A binder for this site has to serve two kinds of chemistry at once. On a largely helical patch, charged lysine and glutamate side chains lie among leucine, cysteine, valine and tyrosine, so nonpolar surface must be covered without leaving a charge buried and unpaired. The target was a Bacillales DNA primase/nucleoside triphosphatase C-terminal domain-containing protein, possibly just one domain of it, and the binder was a nanobody. All structures and binding effects here came from computation, not experiment.

Target sequence: MIEKFIEENIESDVKSFETIDDLYKRYLCFCEVNGLEALTKRMLNNRLSKLNVGVRHKRMRNYSLEYDRQGVKLLPCKY

Starting nanobody: QVQLQESGGGLVQPGGSLRLSCAASGTDDFFGLTGWYRQAPGKERELVASILSKDFLIYAESVEGRFTISRDNVKNTLYLQMNSLKPEDTAMYYCRDLENQSWGQGTQVTVSS

The two are predicted to dock like this:
């Protein structure tokens, strides 16, 4: 389930990063199309860490913290 | 805090039509992933229709061709046009904001002779 989401939507790319918000939005689309109950954003991020899909990272942007995962890239959106 | 309010439900005869509305409040932007779900007595809640993007809509097989989901981004309102209603469409209908994981209180649709 989560492994299929990763396989179909994410590739490793050491020079890239994706925000957790963008990853979660893609994940929600995947779940809706496949009739799956979605994990929360926090739970998804935890599962990606357990599966070694990128590395958690946070940064200050425009006076707010922004959370992402380093070393991953979203494949082109088919939704 | 996002609040969703459904309206437009009621009692209708088979073959009739209804239009459901879902008004969002507590947000400046209701342009995320949205959809309609329903739950009949004794059944699990099921997807009816969702908008994933302007170019990607999902309908349950049982309603395809009869129901139309749409959204008015100026009014911050989600709609479900339901035509050719059947008794098996009887359920509580809920709108949902998928990104905020918010649900409305529901509106009852009853299709009966």
């Amino acid at each position: 389930m989560i492994e299929k989401f990763i396989e179909e939507n994410i590739e490793s790319d050491v020079k890239s990063f994706e925000t957790i918000d963008d990853l979660y939005k893609r994940y929600l689309c995947f779940c809706e199309v496949n009739g799956l109950e979605a994990l929360t954003k926090r739970m998804l991020n935890n599962r990606l860490s357990k599966l070694n899909v990128g590395v958690r990272h946070k940064r200050m942007r425009n006076y707010s913290l922004e959370y992402d995962r380093q070393g991953v890239k979203l494949l082109p959106c088919k939704y | 805090q996002v609040q969703l309010q459904e309206s437009g439900g009621g009692l209708v005869q088979p073959g009739g039509s209804l239009r459901l509305s879902c008004a969002a409040s507590g947000t400046d932007d209701f342009f995320g992933l949205t959809g309609w779900y329903r739950q009949a007595p004794g059944k699990e809640r099921e997807l009816v229709a969702s908008i994933l993007s302007k170019d990607f809509l999902i309908y349950a097989e049982s309603v395809e061709g009869r129901f139309t989901i749409s959204r008015d981004n100026v009014k911050n309102t989600l709609y479900l046009q339901m035509n050719s209603l059947k008794p098996e469409d009887t359920a509580m209908y809920y709108c949902r904001d998928l990104e905020n994981q918010s649900w409305g209180q529901g509106t009852q649709v009853t299709v009966s002779s």

Residues are numbered sequentially along each chain, not by an antibody scheme. In the starting model, the target's Glu32 took hydrogen bonds from the binder's Tyr37 and Ser50, with binder Leu47, Leu52, Ile58 and Leu98 packed around it. Binder Leu33 lay on target Lys25, Leu28 and Cys29, while binder Ser53 and Phe56 reached the target's Tyr79. Each variant was compared with the parent sequence, meaning the best design up to that point. Substitutions always refer to the binder.

## Variant 1: L98W

The L98W variant lost much of its predicted affinity. Leu98, in CDR3, had rested against target Glu32, but with tryptophan there no reliable complex could be modelled. The indole ring was probably too large for the space beside the glutamate.

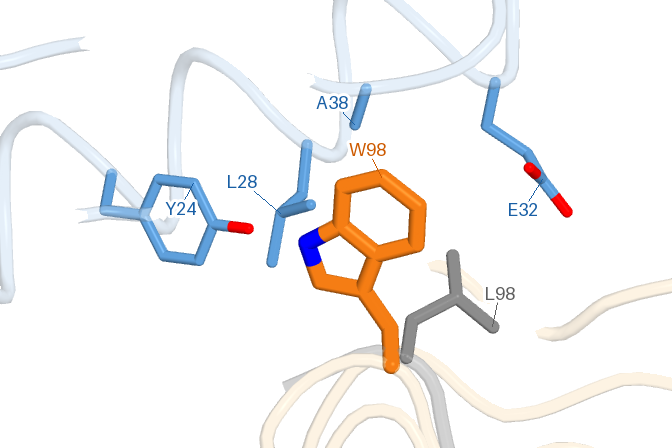
L98W overlaid on the parent's pose near target Tyr24, Leu28, Glu32 and Ala38, with the old side chain gray, the new one orange and target residues blue. Throughout, dashed lines are the polar contacts of just the one model drawn; the discussion ignores those that don't recur across predictions.

## Variant 2: S53A+F56N+L98D+Q101Y

With S53A+F56N+L98D+Q101Y, computed binding went sharply downward, and the binder's placement became uncertain. The substitutions removed Ser53's hydroxyl, which had bonded to the backbone of target Tyr79, and Phe56's ring, which had covered target Val33, Lys78 and Tyr79. They also replaced Gln101, the partner of target Tyr24, and set an acid where Leu98 had met target Glu32. Any of these could have contributed.

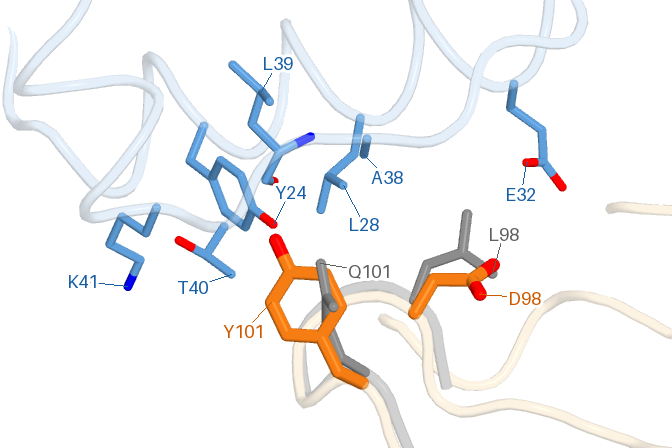
L98D and Q101Y overlaid on the parent's pose near target Tyr24, Leu28, Glu32 and Ala38 to Lys41.

## Variant 3: G32E+I58L

It seemed that G32E+I58L left predicted affinity higher. In CDR1, Gly32 had made no lasting contact, whereas the binder's new Glu32 lay along target Lys25 and formed a salt bridge with it. In CDR2, Leu58 covered target Glu32 and Val33 as isoleucine had. The charge pair was the more visible change, but neither substitution was tested alone. Both were carried into the new parent sequence.

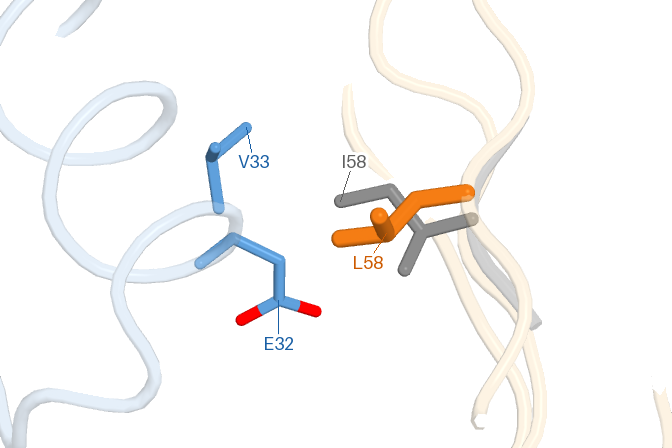
I58L beside target Glu32 and Val33.

## Variant 4: S50L+L58I

The S50L+L58I variant suffered a large drop in predicted affinity and had no dependable pose. Isoleucine at 58 had been compatible with the starting complex, so suspicion fell on position 50 in CDR2. Leucine there could not replace the serine's hydrogen bond to target Glu32, and it may have crowded the carboxylate.

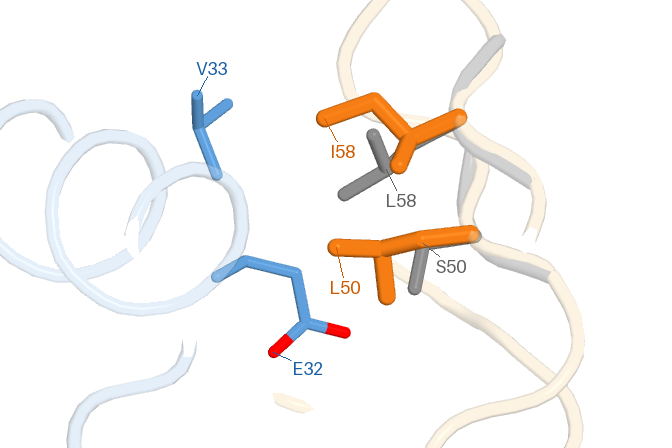
L58I and S50L overlaid on the parent's pose beside target Glu32 and Val33.

## Variant 5: E32D+L33Y+S53L+L98I

For E32D+L33Y+S53L+L98I, the direction of computed binding was steeply down, with no trustworthy interface to inspect. The acid that had paired with target Lys25 was shortened, and a bulky ring replaced Leu33 against target Lys25, Leu28 and Cys29. The hydroxyl that had bonded to target Tyr79 was gone, and the side chain next to target Glu32 changed shape. Their effects could not be separated.

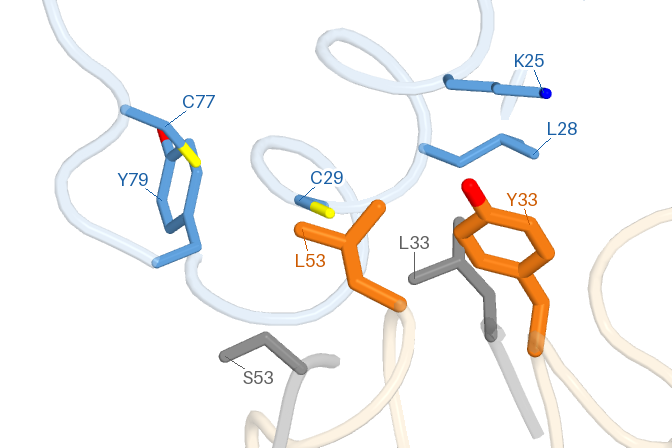
L33Y and S53L with target Lys25, Leu28, Cys29, Cys77 and Tyr79.

## Variant 6: E32K+L98V

E32K+L98V appeared to leave predicted affinity lower. The binder's Lys32 made no steady contact where glutamate had paired with target Lys25, as like charges would suggest. The shorter Val98 only grazed target Leu28 and Glu32, and binder Leu33 lost its contact with target Lys25. Both charge reversal and looser packing were plausible causes.

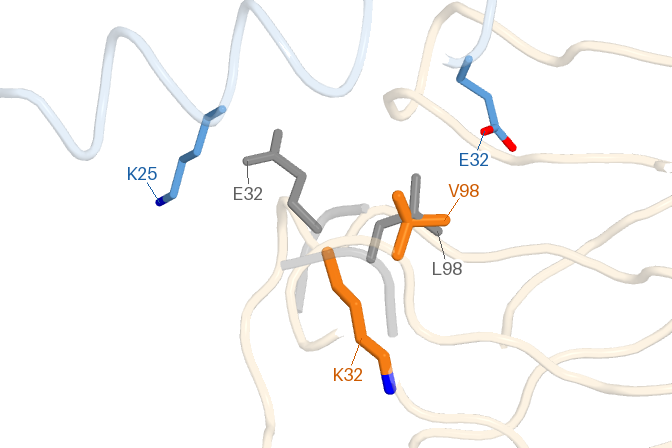
L98V and E32K with target Lys25 and Glu32.

## Variant 7: Q101F

The Q101F variant kept about the same predicted affinity. In this parent, Gln101 of CDR3 merely brushed target Tyr24 and Leu28, having lost the hydrogen bond of the starting model. Phenylalanine settled against target Thr40 instead. That contact at the rim apparently added little, and glutamine was retained.

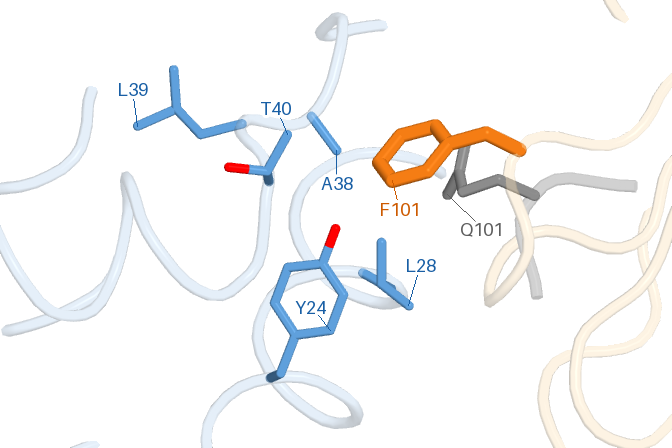
Q101F near target Tyr24, Leu28, Ala38, Leu39 and Thr40.

## Variant 8: L33R+S50D+F56Y+L58E

L33R+S50D+F56Y+L58E sent computed binding far downward and left the pose unresolved. Arginine replaced a leucine that had touched target Lys25, and acids replaced Ser50 and Leu58, both neighbors of target Glu32. Each brought like charges together, making repulsion a reasonable explanation. The hydroxyl added to the ring at 56, which had lain on target Val33 and Tyr79, could not be judged separately.

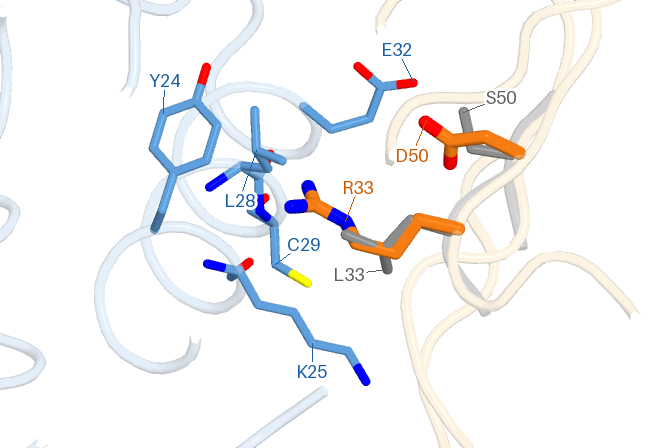
L33R and S50D overlaid on the parent's pose near target Tyr24, Lys25, Leu28, Cys29 and Glu32.

## Variant 9: L58Y+L98I

It seemed that L58Y+L98I left predicted affinity much lower, with no convincing complex. Both leucines had flanked target Glu32, and Leu58 had also touched target Val33. Tyrosine added bulk, while isoleucine moved the branch closer to the backbone. The fit here may have depended on shape as well as hydrophobicity, though either substitution could have been responsible.

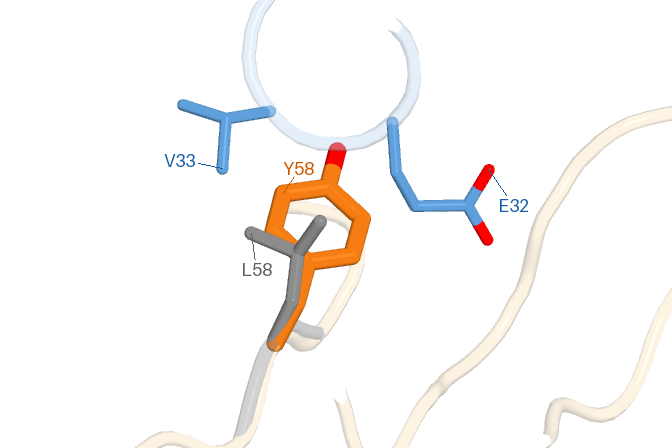
L58Y overlaid on the parent's pose beside target Glu32 and Val33.

## Variant 10: L33I+L52P+L58A+L98P

The L33I+L52P+L58A+L98P variant lost heavily in predicted affinity and could not be placed reliably. These leucines had covered the target helix from Lys25 to Val33, with Leu52 of CDR2 spanning target Cys29, Glu32 and Tyr79. Alanine offered far less surface, and the prolines may have distorted CDR2 and CDR3. No single cause could be assigned.

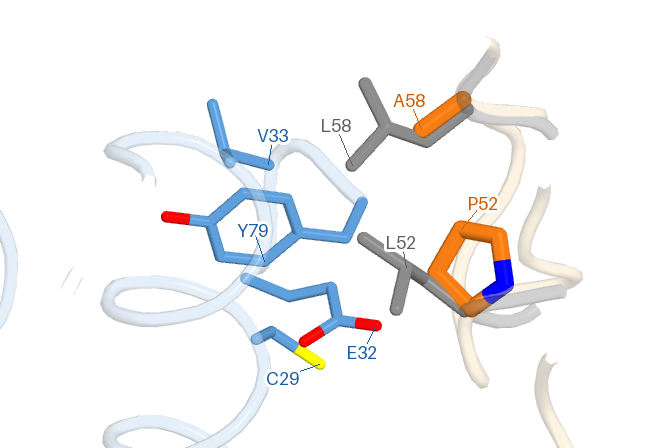
L52P and L58A overlaid on the parent's pose near target Cys29, Glu32, Val33 and Tyr79.

## Variant 11: S50T+L52F+F56I+L98I

With S50T+L52F+F56I+L98I, computed binding moved strongly downward and the pose was in doubt. Threonine kept a hydroxyl but added a methyl beside target Glu32, position 52 grew near target Cys29, and position 56 lost the ring that had met target Val33 and Tyr79. Changes this conservative on paper may together have spoiled a close fit. L98I had again appeared in a large loss, but never by itself.

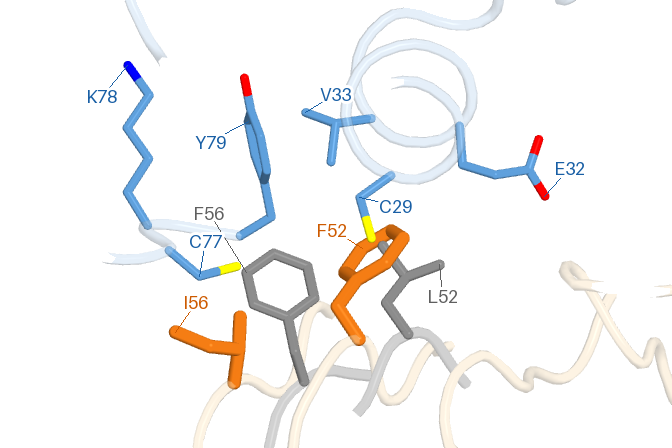
L52F and F56I with target Cys29, Glu32, Val33 and Cys77 to Tyr79.

## Variant 12: E99I

E99I appeared to leave predicted affinity higher. Glu99 in CDR3 had formed a salt bridge with target Lys25 at the start, but in this parent it only skimmed Lys25 and Leu28. Isoleucine lightly touched those residues and target Tyr24, while the bridge between binder Glu32 and target Lys25 disappeared. The contacts did not explain the gain, although a nonpolar group may have suited this spot better than a poorly paired acid. E99I joined the parent sequence.

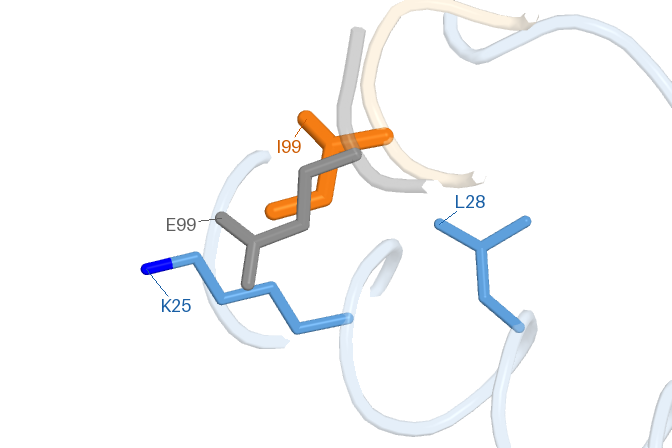
E99I beside target Lys25 and Leu28.

## Variant 13: L33I

The L33I variant roughly held its predicted affinity. Isoleucine at this CDR1 position stayed on target Lys25 and Leu28 but no longer reached Cys29, and binder Glu32 regained its salt bridge to target Lys25. A nonpolar side chain of equal size seemed sufficient. The parent kept leucine.

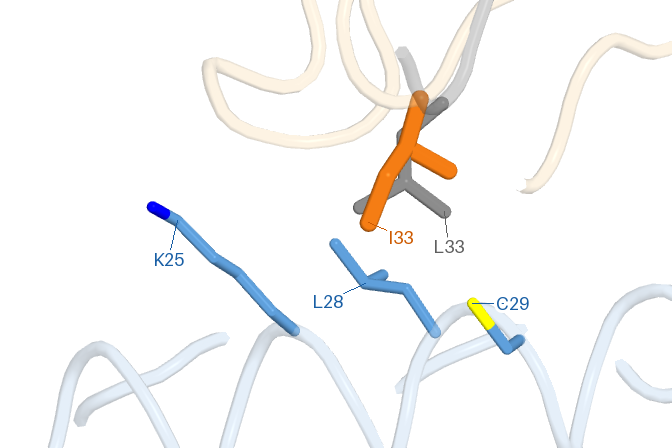
L33I against target Lys25, Leu28 and Cys29.

## Variant 14: L33V

For L33V, the direction of computed binding was downward. Valine kept the contact with target Lys25 but lost both Leu28 and Cys29. The loss came even though binder Glu32 recovered its salt bridge and binder Leu52 gained contact with target Tyr79. Alongside L33I, this suggested that position 33 needed enough length to cover target Leu28.

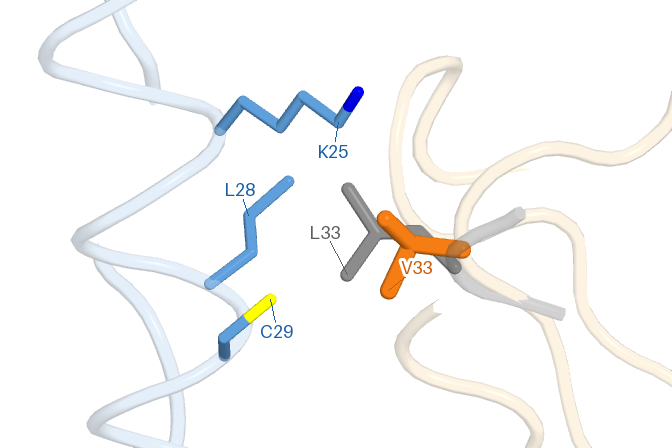
L33V with target Lys25, Leu28 and Cys29.

## Variant 15: R96Y

It seemed that R96Y left predicted affinity lower. Neither arginine nor tyrosine at this CDR3 position touched the target consistently, and the salt bridge from binder Glu32 to target Lys25 returned. The contacts therefore offered no explanation. Arginine may have supported the loop or supplied a useful longer-range charge.

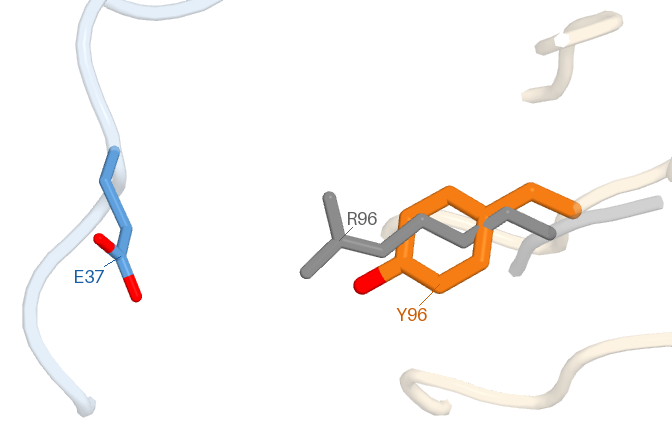
R96Y shown with target Glu37.

## Variant 16: F30G+T34A+F56Y+N100S

The F30G+T34A+F56Y+N100S variant gained predicted affinity. Tyr56 lay on target Val33 and Tyr79 as phenylalanine had, while positions 30 and 34 in CDR1 and 100 in CDR3 made no steady contact before or after. Elsewhere, binder Glu32 again lay along target Lys25 and paired with it, and binder Leu52 reached target Tyr79. The smaller side chains may have let the loops settle, but no substitution could be credited individually. All four entered the parent sequence.

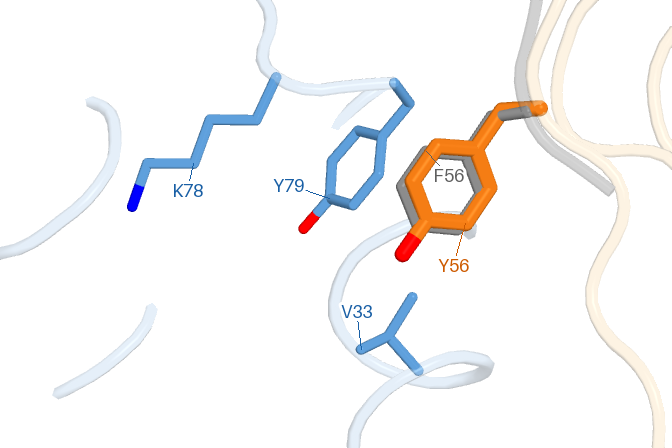
F56Y near target Val33, Lys78 and Tyr79.

## Variant 17: S50Y+L52Q

S50Y+L52Q drove computed binding well downward, and no credible pose emerged. Tyrosine's hydroxyl sits much farther from the backbone than serine's, so it probably could not reproduce the bond to target Glu32. Glutamine put a polar amide where Leu52 had covered target Cys29, Glu32 and Tyr79. Either could have disrupted the center of the interface.

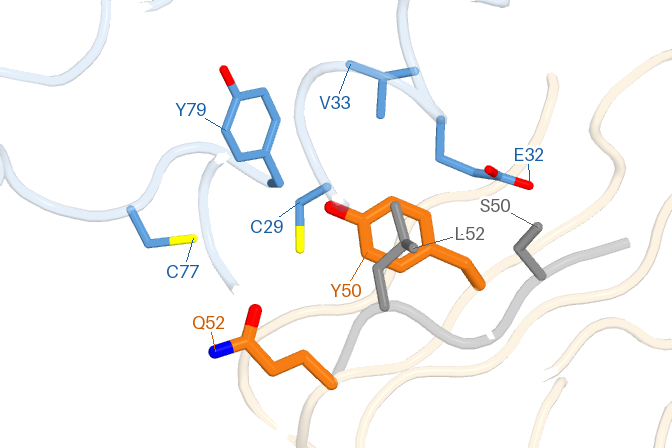
L52Q and S50Y overlaid on the parent's pose near target Cys29, Glu32, Val33, Cys77 and Tyr79.

## The resulting design and the site's preferences

The best design was variant 16, which differed from the start by F30G+G32E+T34A+F56Y+I58L+E99I+N100S. It was predicted to bind far better than the starting nanobody, with moderate confidence in the modelled interface.

Final nanobody: QVQLQESGGGLVQPGGSLRLSCAASGTDDGFELAGWYRQAPGKERELVASILSKDYLLYAESVEGRFTISRDNVKNTLYLQMNSLKPEDTAMYYCRDLISQSWGQGTQVTVSS

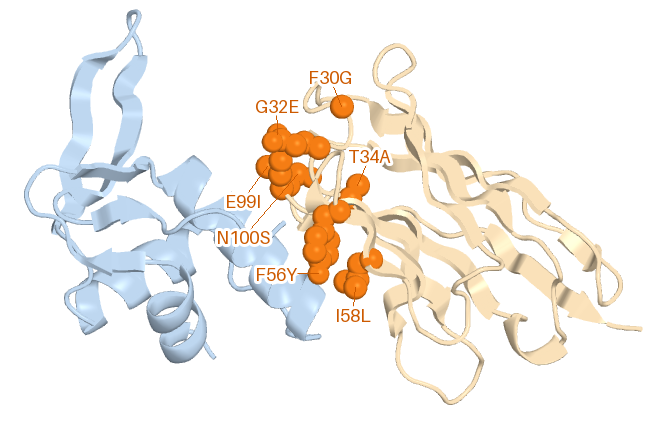
The whole final complex, with the target pale blue, the binder pale orange and side chains that differ from the start as orange spheres.

The predictions favored an interface centered on the target's Glu32, with hydrogen bonds from binder Tyr37 and Ser50 and leucines around it at binder positions 52, 58 and 98. Toward target Tyr79, the favored designs kept Ser53 for its bond to the backbone and an aromatic ring at 56 that also covered target Val33. Tyr37 was never varied, and most of the others changed only in combination, so their individual importance remained inferred.

Around target Lys25 and Leu28, the predictions favored leucine or isoleucine at binder position 33 and isoleucine over glutamate at 99, which in the final model rested against Lys25. Glutamate at binder position 32 suited the lysine, although its salt bridge did not by itself ensure better predicted binding. Arg96 was worth keeping despite its lack of steady contact, while position 101 accepted either glutamine or phenylalanine.

The computed results argued against tryptophan at binder position 98 and valine at 33. Less directly, they argued against enlarging Ser50, replacing the central leucines with proline or polar residues, and placing acids beside target Glu32 or bases beside target Lys25.